# Fitting an antibody to the surface of HPr

How do you bury exposed methionine and isoleucine side chains without stranding the charged and polar groups around them? That is the problem at this site on HPr, a phosphocarrier protein from Clostridiaceae, where greasy helical surface lies next to polar loops and strands. Nothing here has been measured: the structures are computed, and every ranking is a prediction.

Target sequence: MIRKEFVIRNELGLHSRAAALFVKTTNKFMSDIFIERQDEKVNAKSIMGIMALGISKNSKITIVIDGPDEMEAIKALEKVINEDLLNL

Starting antibody Fv: VH: QVQLVQSGAEVKKPGSSVKVSCKASGGTLSDYLISWVRQAPGQGLEWMGGIITFADFTNYAQKFQGRVTITADESTSTAYMELSSLRSEDTAVYYCARDTSILSGEDALYIWGQGTMVTVSS VL: DIQMTQSPSTLSASVGDRVTITCRASQSIYSPLAWYQQKPGKAPKLLIYKASTLESGVPSRFSGSGSGTEFTLTISSLQPDDFATYYCQQGYNFAYTFGGGTKVEIK

Here is the predicted structure of the unmutated complex.
Amino acid sequence: MIRKEFVIRNELGLHSRAAALFVKTTNKFMSDIFIERQDEKVNAKSIMGIMALGISKNSKITIVIDGPDEMEAIKALEKVINEDLLNL
Amino acid sequence: QVQLVQSGAEVKKPGSSVKVSCKASGGTLSDYLISWVRQAPGQGLEWMGGIITFADFTNYAQKFQGRVTITADESTSTAYMELSSLRSEDTAVYYCARDTSILSGEDALYIWGQGTMVTVSS
Amino acid sequence: DIQMTQSPSTLSASVGDRVTITCRASQSIYSPLAWYQQKPGKAPKLLIYKASTLESGVPSRFSGSGSGTEFTLTISSLQPDDFATYYCQQGYNFAYTFGGGTKVEIK
């Protein structure tokens, strides 16, 4: 199990096309992927769940990954959050 | 009061295409996932794909990948599903359905259109 | 795609009976599981979402339970209006899938 904190820096946060790209990435992996926020654990593979969180630019989020490909998943998510979302 | 009103029944020949419309009345398609679900006579429900219009984001079930195209026109609050290379097995009722509000995040199809019968016969 | 296996495919029961319908997922989906009722010639109607949350206006005799891979829909006391086909649907990922359906027939 991997837990890592991220700061969301792209203009859209996790809304619109940014949410779509994020969820496309999470759905590539067998591992379970969650965003932890306050007292809630939200399924990061659900486009509706991600959009409902209302994650804006400059938000801090914790991503929890648990499964057989968790190392590949965290690397892919680091790239999406820190690089790909910024180029939308 | 939001209603999804679909276009009328169609009879098609094998090898052709069909395009079914789904208009939101008393509401909007924005901020929602619109799904297309079909049901062959006497059979179960089959999710075909969905679209979030403002994100221009679509996904399709593997079974329909390459034959189905889902689009939307926000100015008319209308979604469309086009299925190509029709065959007799595509004879079904085709539903559009709107997910619950994006604010709720519930991943369930709350509002359904009345259905559109598409008959594929030689 | 996640496979949803629904059982039984057909169920005969009398008014007043307790009816239980089961869905199993091919992998853990946690709790985004919906149940629908469909009557002949009609569109499906949402009964339950998030495995156990009853949709507004749905009678309290309907309940849902389960998480992970196994889910149940229960009708505590079957009524004449409950004669219908029931479907589960997973919403875990952006490729929804339905169970094969359970037709509830009155004995």

HC and LC mark the antibody's heavy and light chains, each numbered sequentially from its first residue. Each variant is built on the baseline, meaning the best design so far, and compared with it. The starting antibody has no reliable predicted placement on HPr.

## 1. HC A55W

This variant ranks worse than the start. The replacement puts a large indole in place of a methyl group in CDR-H2, but neither antibody can be placed with confidence, so contacts cannot explain the drop. HC Ala55 stays.

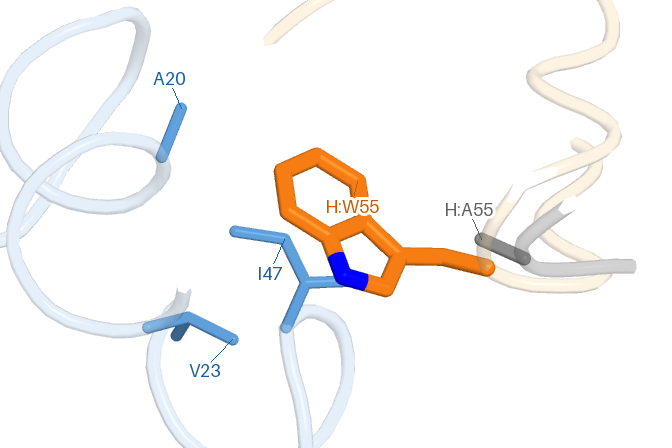
HC A55W near target Ala20, Val23 and Ile47, with the old binder laid onto the new pose; close-ups show old side chains in gray, new ones in orange and target residues in blue. In every panel, a dashed line is a polar contact in that particular model; a bond that most other predictions lack is treated as absent in the text.

## 2. HC L103Y

With tyrosine at this CDR-H3 position, the design ranks far better and becomes the baseline. A credible complex now appears, although HC Tyr103 itself only grazes target Ala52. So light a touch hardly explains the gain. Perhaps the ring favors a loop shape that lets its neighbors engage the target.

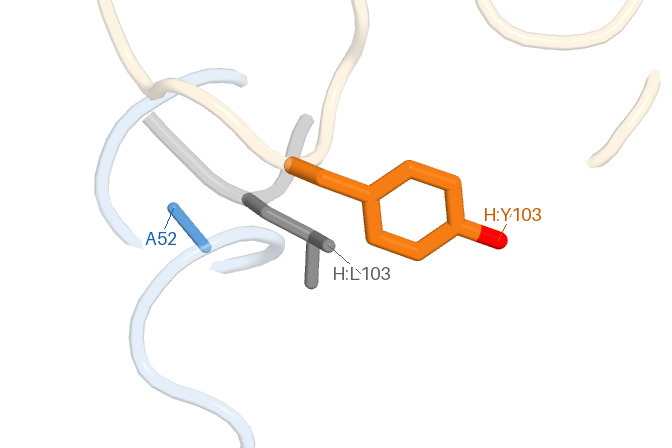
HC L103Y beside target Ala52.

## 3. HC D56E and F57W

The pair ranks far worse and is dropped. In the baseline's CDR-H2, HC Asp56 rests against target Arg17, while HC Phe57 lies on target Ala20, Lys24 and Ile47. Both replacements keep the chemical class but add size, and the model no longer settles on a binding mode. Crowding is plausible, though either residue could be responsible.

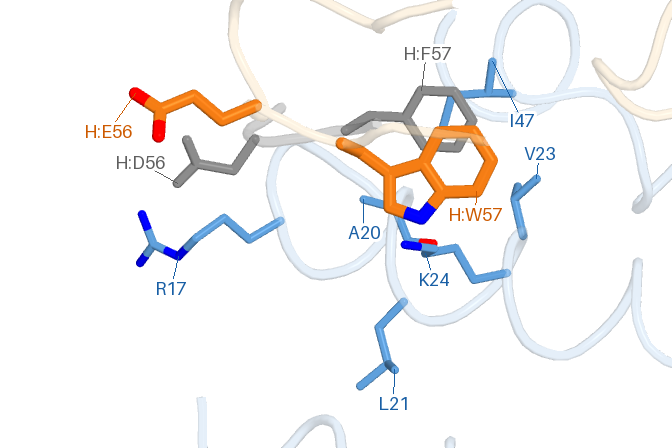
HC D56E and F57W laid onto the earlier pose, with target Arg17, Ala20, Lys24 and Ile47.

## 4. HC D56V

Valine here also ranks far worse. It still touches target Arg17, as aspartate does, so simply reaching that residue is not enough. The likely cost is losing a negative charge beside the arginine, although a branched side chain could also strain the loop. HC Asp56 is kept.

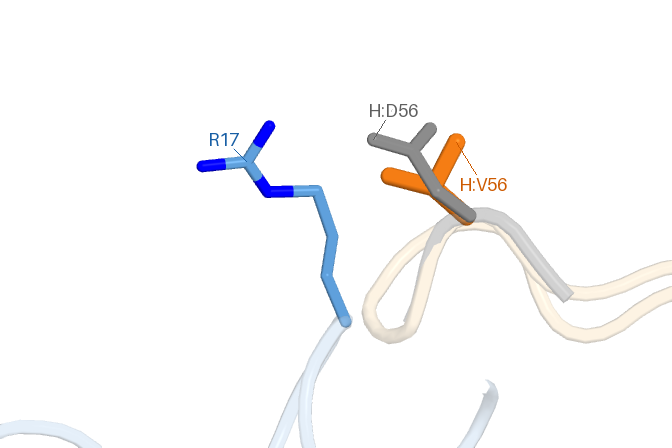
HC D56V next to target Arg17.

## 5. HC D107Y

The design ranks far worse with this replacement. HC Asp107 in CDR-H3 hydrogen-bonds to target Ser46 and sits against target Met48, and with tyrosine the placement becomes uncertain. A short carboxylate is a good partner for a serine hydroxyl, whereas tyrosine probably carries its own polar group too far out.

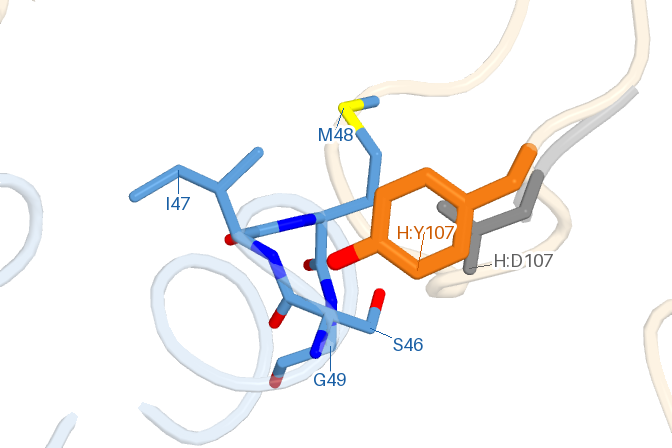
HC D107Y laid onto the earlier pose, with target Ser46, Ile47, Met48 and Gly49.

## 6. HC F54Y

Adding one hydroxyl makes the design rank worse. Like phenylalanine, the tyrosine in CDR-H2 makes a backbone hydrogen bond to target Ser16 and lies against target Met51, and it adds packing on Ser16. The contacts therefore do not explain the loss. The hydroxyl may give up water without finding a partner. HC Phe54 remains.

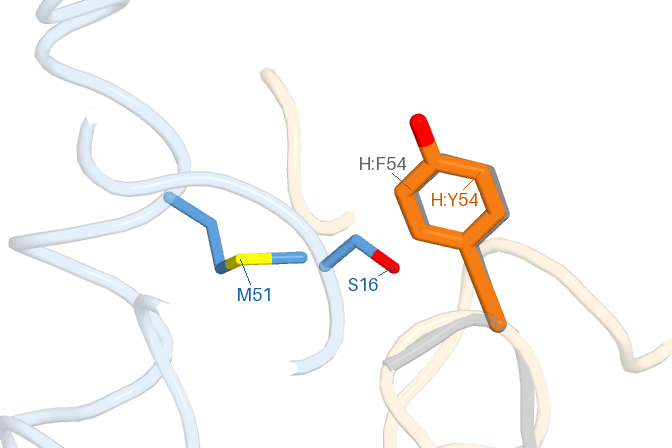
HC F54Y with target Ser16 and Met51.

## 7. HC Y103L and LC A95P

This combination ranks far worse. The restored HC Leu103 skims target Ala52 just as tyrosine does, and LC position 95 in CDR-L3 has no lasting target contact as either alanine or proline. The losses lie elsewhere: the backbone hydrogen bond from HC Thr58 to target Lys24 goes, as does the contact of HC Asp99 with target Met48. Undoing variant 2 is an obvious suspect, but the proline may contribute too.

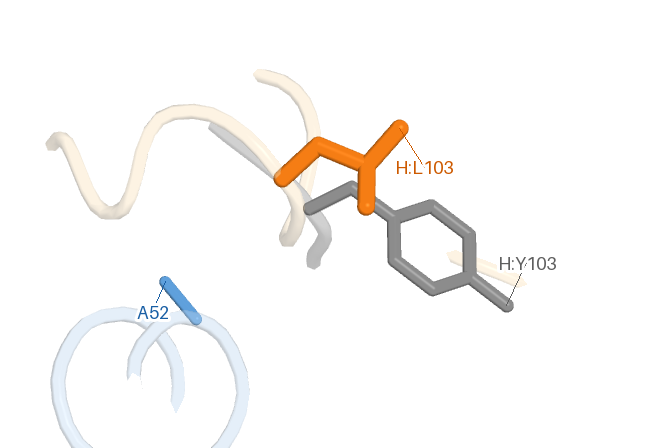
HC Y103L beside target Ala52.

## 8. HC D107A

Trimming the aspartate to alanine ranks far worse. The hydrogen bond to target Ser46 disappears, the contact with target Met48 becomes marginal, and LC Tyr30 stops packing against target Asp32. Since a small residue loses out as well as a large one, bulk alone cannot explain this position. The carboxylate itself appears to matter.

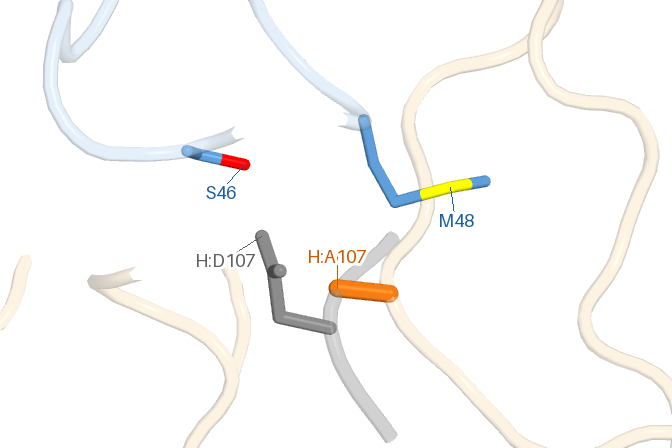
HC D107A with target Ser46 and Met48.

## 9. HC I102V and D107E

These two conservative CDR-H3 replacements together rank far worse. In the baseline, HC Ile102 covers target Met48 and Met51 and shares a main-chain hydrogen bond with target Ala52, while HC Asp107 bonds to target Ser46. The variant has no dependable docking. Valine offers less hydrophobic surface, and glutamate keeps the charge but may overshoot the serine; their effects cannot be separated.

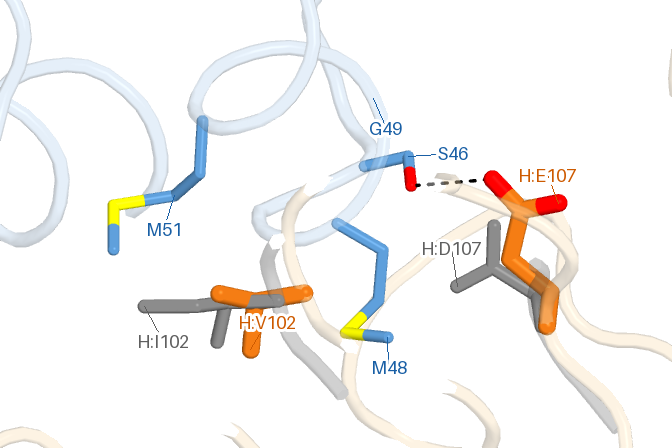
HC I102V and D107E with target Ser46, Met48, Gly49 and Met51.

## 10. HC G105V and LC Y30N

The result ranks far worse. HC Gly105 in CDR-H3 lies just within reach of target Met48, Gly49 and Ala52. LC Tyr30 in CDR-L1 hydrogen-bonds to target Asp32 and lies against both that residue and target Phe34. After the replacements, no convincing complex is predicted. Valine may not fit where glycine approaches the helix, and asparagine lacks tyrosine's reach and ring, so either could do the damage.

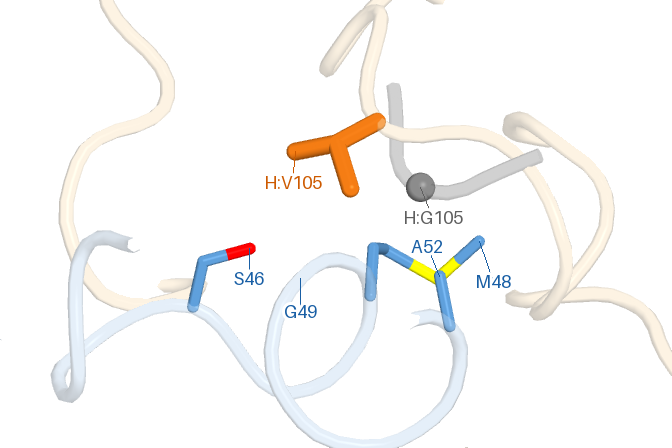
HC G105V laid onto the earlier pose, with target Ser46, Met48, Gly49 and Ala52.

## 11. HC A55R

Arginine at this position ranks far worse. HC Ala55 sits against target Ser16, but with arginine the antibody has no well-defined placement. The replacement would bring a long, positive side chain near target Arg17, so repulsion is a reasonable guess. The baseline is unchanged.

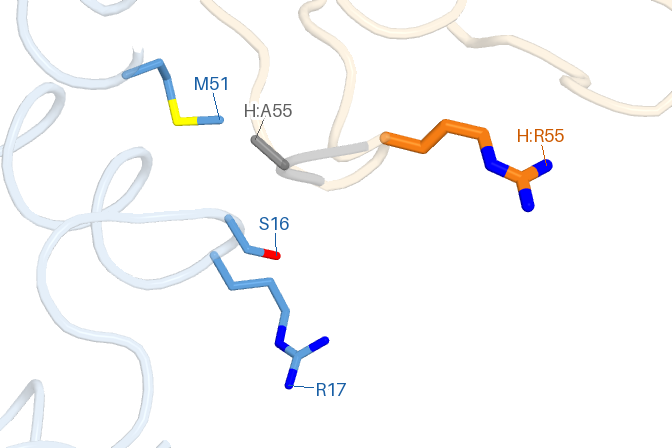
HC A55R laid onto the earlier pose, with target Ser16, Arg17 and Met51.

## 12. HC S101V and LC Y30I

This variant ranks worse. HC Ser101 in CDR-H3 brushes target Met48, whereas valine keeps no consistent contact. The antibody also docks differently, with LC Ile30 meeting target Leu12 instead of Asp32 and Phe34. Isoleucine cannot supply tyrosine's hydrogen bond, which might explain the shift, but the valine is a candidate as well. Neither is kept.

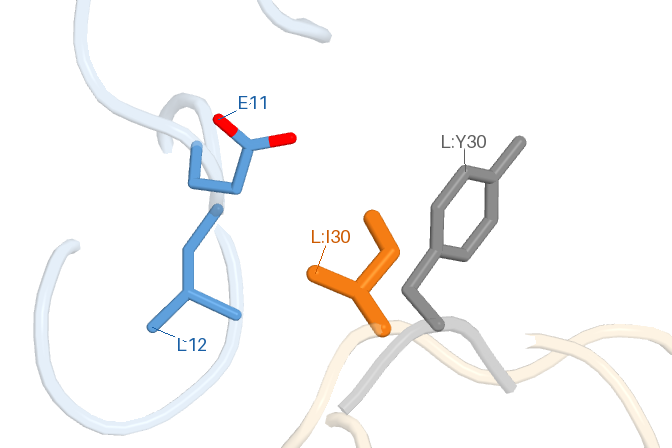
LC Y30I near target Glu11 and Leu12, with the old binder laid onto the new pose.

## 13. HC E106I and LC N93R

The pair ranks better, and both replacements enter the baseline. HC position 106 in CDR-H3 only skims target Met48 before and after, though isoleucine removes a charge beside that nonpolar residue. In CDR-L3, LC Asn93 rests on target Lys45. Arginine keeps that contact and adds hydrogen bonds to the backbone of target Asn27 and Phe29.

Arginine's long donor side chain suits exposed backbone carbonyls, and this may outweigh the like charge of Lys45. Elsewhere, HC Tyr103 gains contact with target Met51, while HC Ile102 loses its main-chain bond to target Ala52. Neither replacement can take the credit alone.

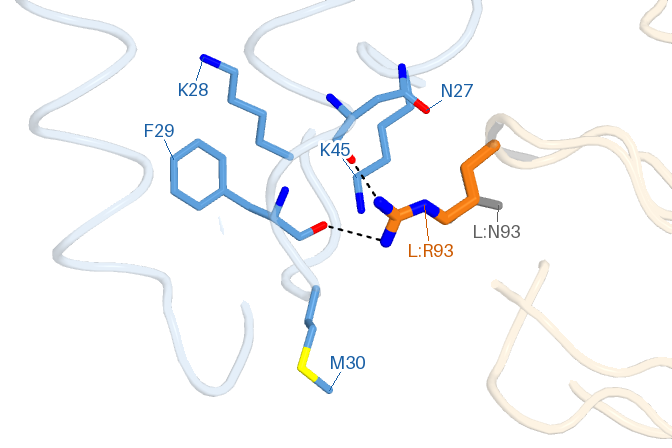
LC N93R with target Asn27, Lys28, Phe29, Met30 and Lys45.

## 14. LC R93P

Proline ranks far worse than the arginine it replaces. LC Arg93 bonds to the backbone of target Asn27 and Phe29 and leans on target Lys45, while the proline variant cannot be docked reliably. Proline has no hydrogen-bond donor and also constrains the loop, so this result does not tell us what the arginine's bonds alone are worth.

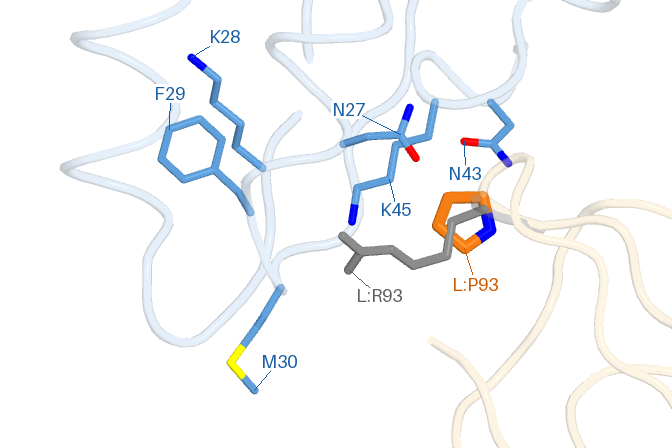
LC R93P with target Asn27, Phe29, Asn43 and Lys45.

## 15. LC Y92L

Leucine in this CDR-L3 position ranks far worse. LC Tyr92 hydrogen-bonds to target Asp32, and it both lies against target Asn43 and makes a backbone hydrogen bond to it. With leucine, the predicted complex becomes doubtful. These polar strand residues seem to need a flat ring tipped with a hydroxyl, which an aliphatic side chain cannot imitate.

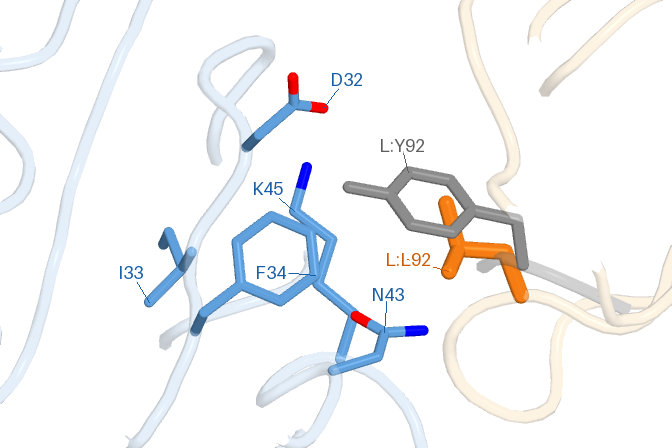
LC Y92L laid onto the earlier pose, with target Asp32, Phe34 and Asn43.

## 16. HC D107I and LC R93K

Together these rank far worse and are discarded. The baseline has HC Asp107 bonded to target Ser46 and LC Arg93 bonded to the target backbone, but the variant has no trustworthy placement. Isoleucine cannot accept the serine's hydrogen bond. Lysine keeps the positive charge near target Lys45 without arginine's broad donor group. Given variants 5 and 8, losing the aspartate could be enough, so lysine's own effect stays unknown.

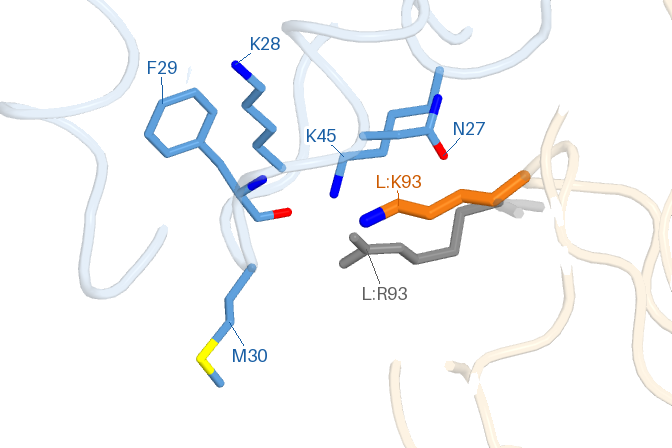
LC R93K laid onto the earlier pose, with target Asn27, Phe29 and Lys45.

## 17. HC A55Y

Tyrosine ranks better and is carried forward. It keeps alanine's contact with target Ser16 and extends to target Met51. HC Ile102 also gains contact with target Ile47, while HC Phe57 leaves Ile47 and HC Phe54 leaves Ser16.

An uncharged ring plausibly covers the methionine without the repulsion suspected for arginine. Size or aromaticity is no guarantee, since tryptophan ranks worse in variant 1, although that comparison uses an earlier antibody with no reliable placement.

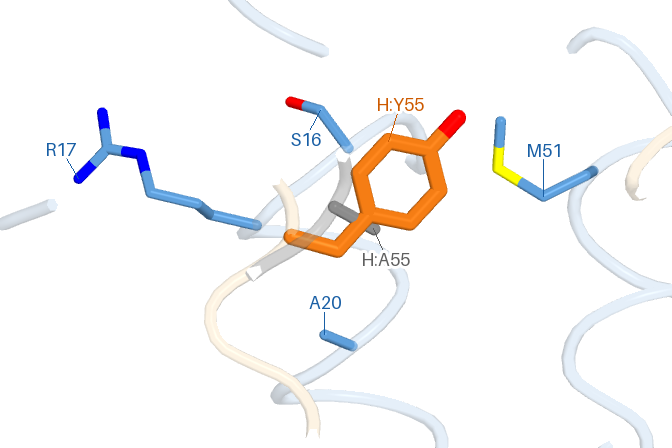
HC A55Y with target Ser16, Arg17, Ala20 and Met51.

## What HPr asks of a binder

Variant 17 is the best design overall. It carries HC A55Y, L103Y and E106I plus LC N93R, ranks far better than the start, and has a confidently predicted interface.

Final antibody: VH: QVQLVQSGAEVKKPGSSVKVSCKASGGTLSDYLISWVRQAPGQGLEWMGGIITFYDFTNYAQKFQGRVTITADESTSTAYMELSSLRSEDTAVYYCARDTSIYSGIDALYIWGQGTMVTVSS VL: DIQMTQSPSTLSASVGDRVTITCRASQSIYSPLAWYQQKPGKAPKLLIYKASTLESGVPSRFSGSGSGTEFTLTISSLQPDDFATYYCQQGYRFAYTFGGGTKVEIK

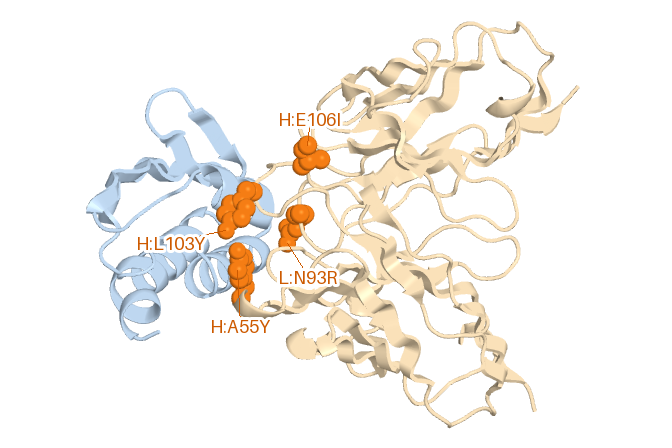
The whole final complex, with the target in pale blue, the binder in pale orange and side chains that differ from the start as orange spheres.

The predictions favor hydrophobic and aromatic cover over target Ile47, Met48 and Met51. HC Ile102 touches all three, with HC Tyr55 and Tyr103 on Met51, HC Leu33 and Asp99 on Met48, and HC Ile52 on Ile47. HC Phe57 covers target Ala20, and LC Phe94 lies on target Val23, Asn27 and Ile47. HC Gly105 forms a main-chain hydrogen bond with Met48, which probably calls for a minimal side chain.

Around this patch, they favor well-matched polar partners: a short carboxylate at HC 107 for target Ser46, tyrosines at LC 30 and 92 for target Asp32 and its strand neighbors, and arginine at LC 93 for the backbone of target Asn27 and Phe29. The evidence is firmest for HC Asp107 and LC Tyr92, since each loses heavily when replaced on its own.

The predictions argue against stripping those polar groups, putting arginine at HC 55 or proline at LC 93, swapping HC Asp56 for valine, or adding a hydroxyl to HC Phe54. They favor a side chain whose length and chemistry suit its neighbors, and an extra contact alone does not ensure a better rank.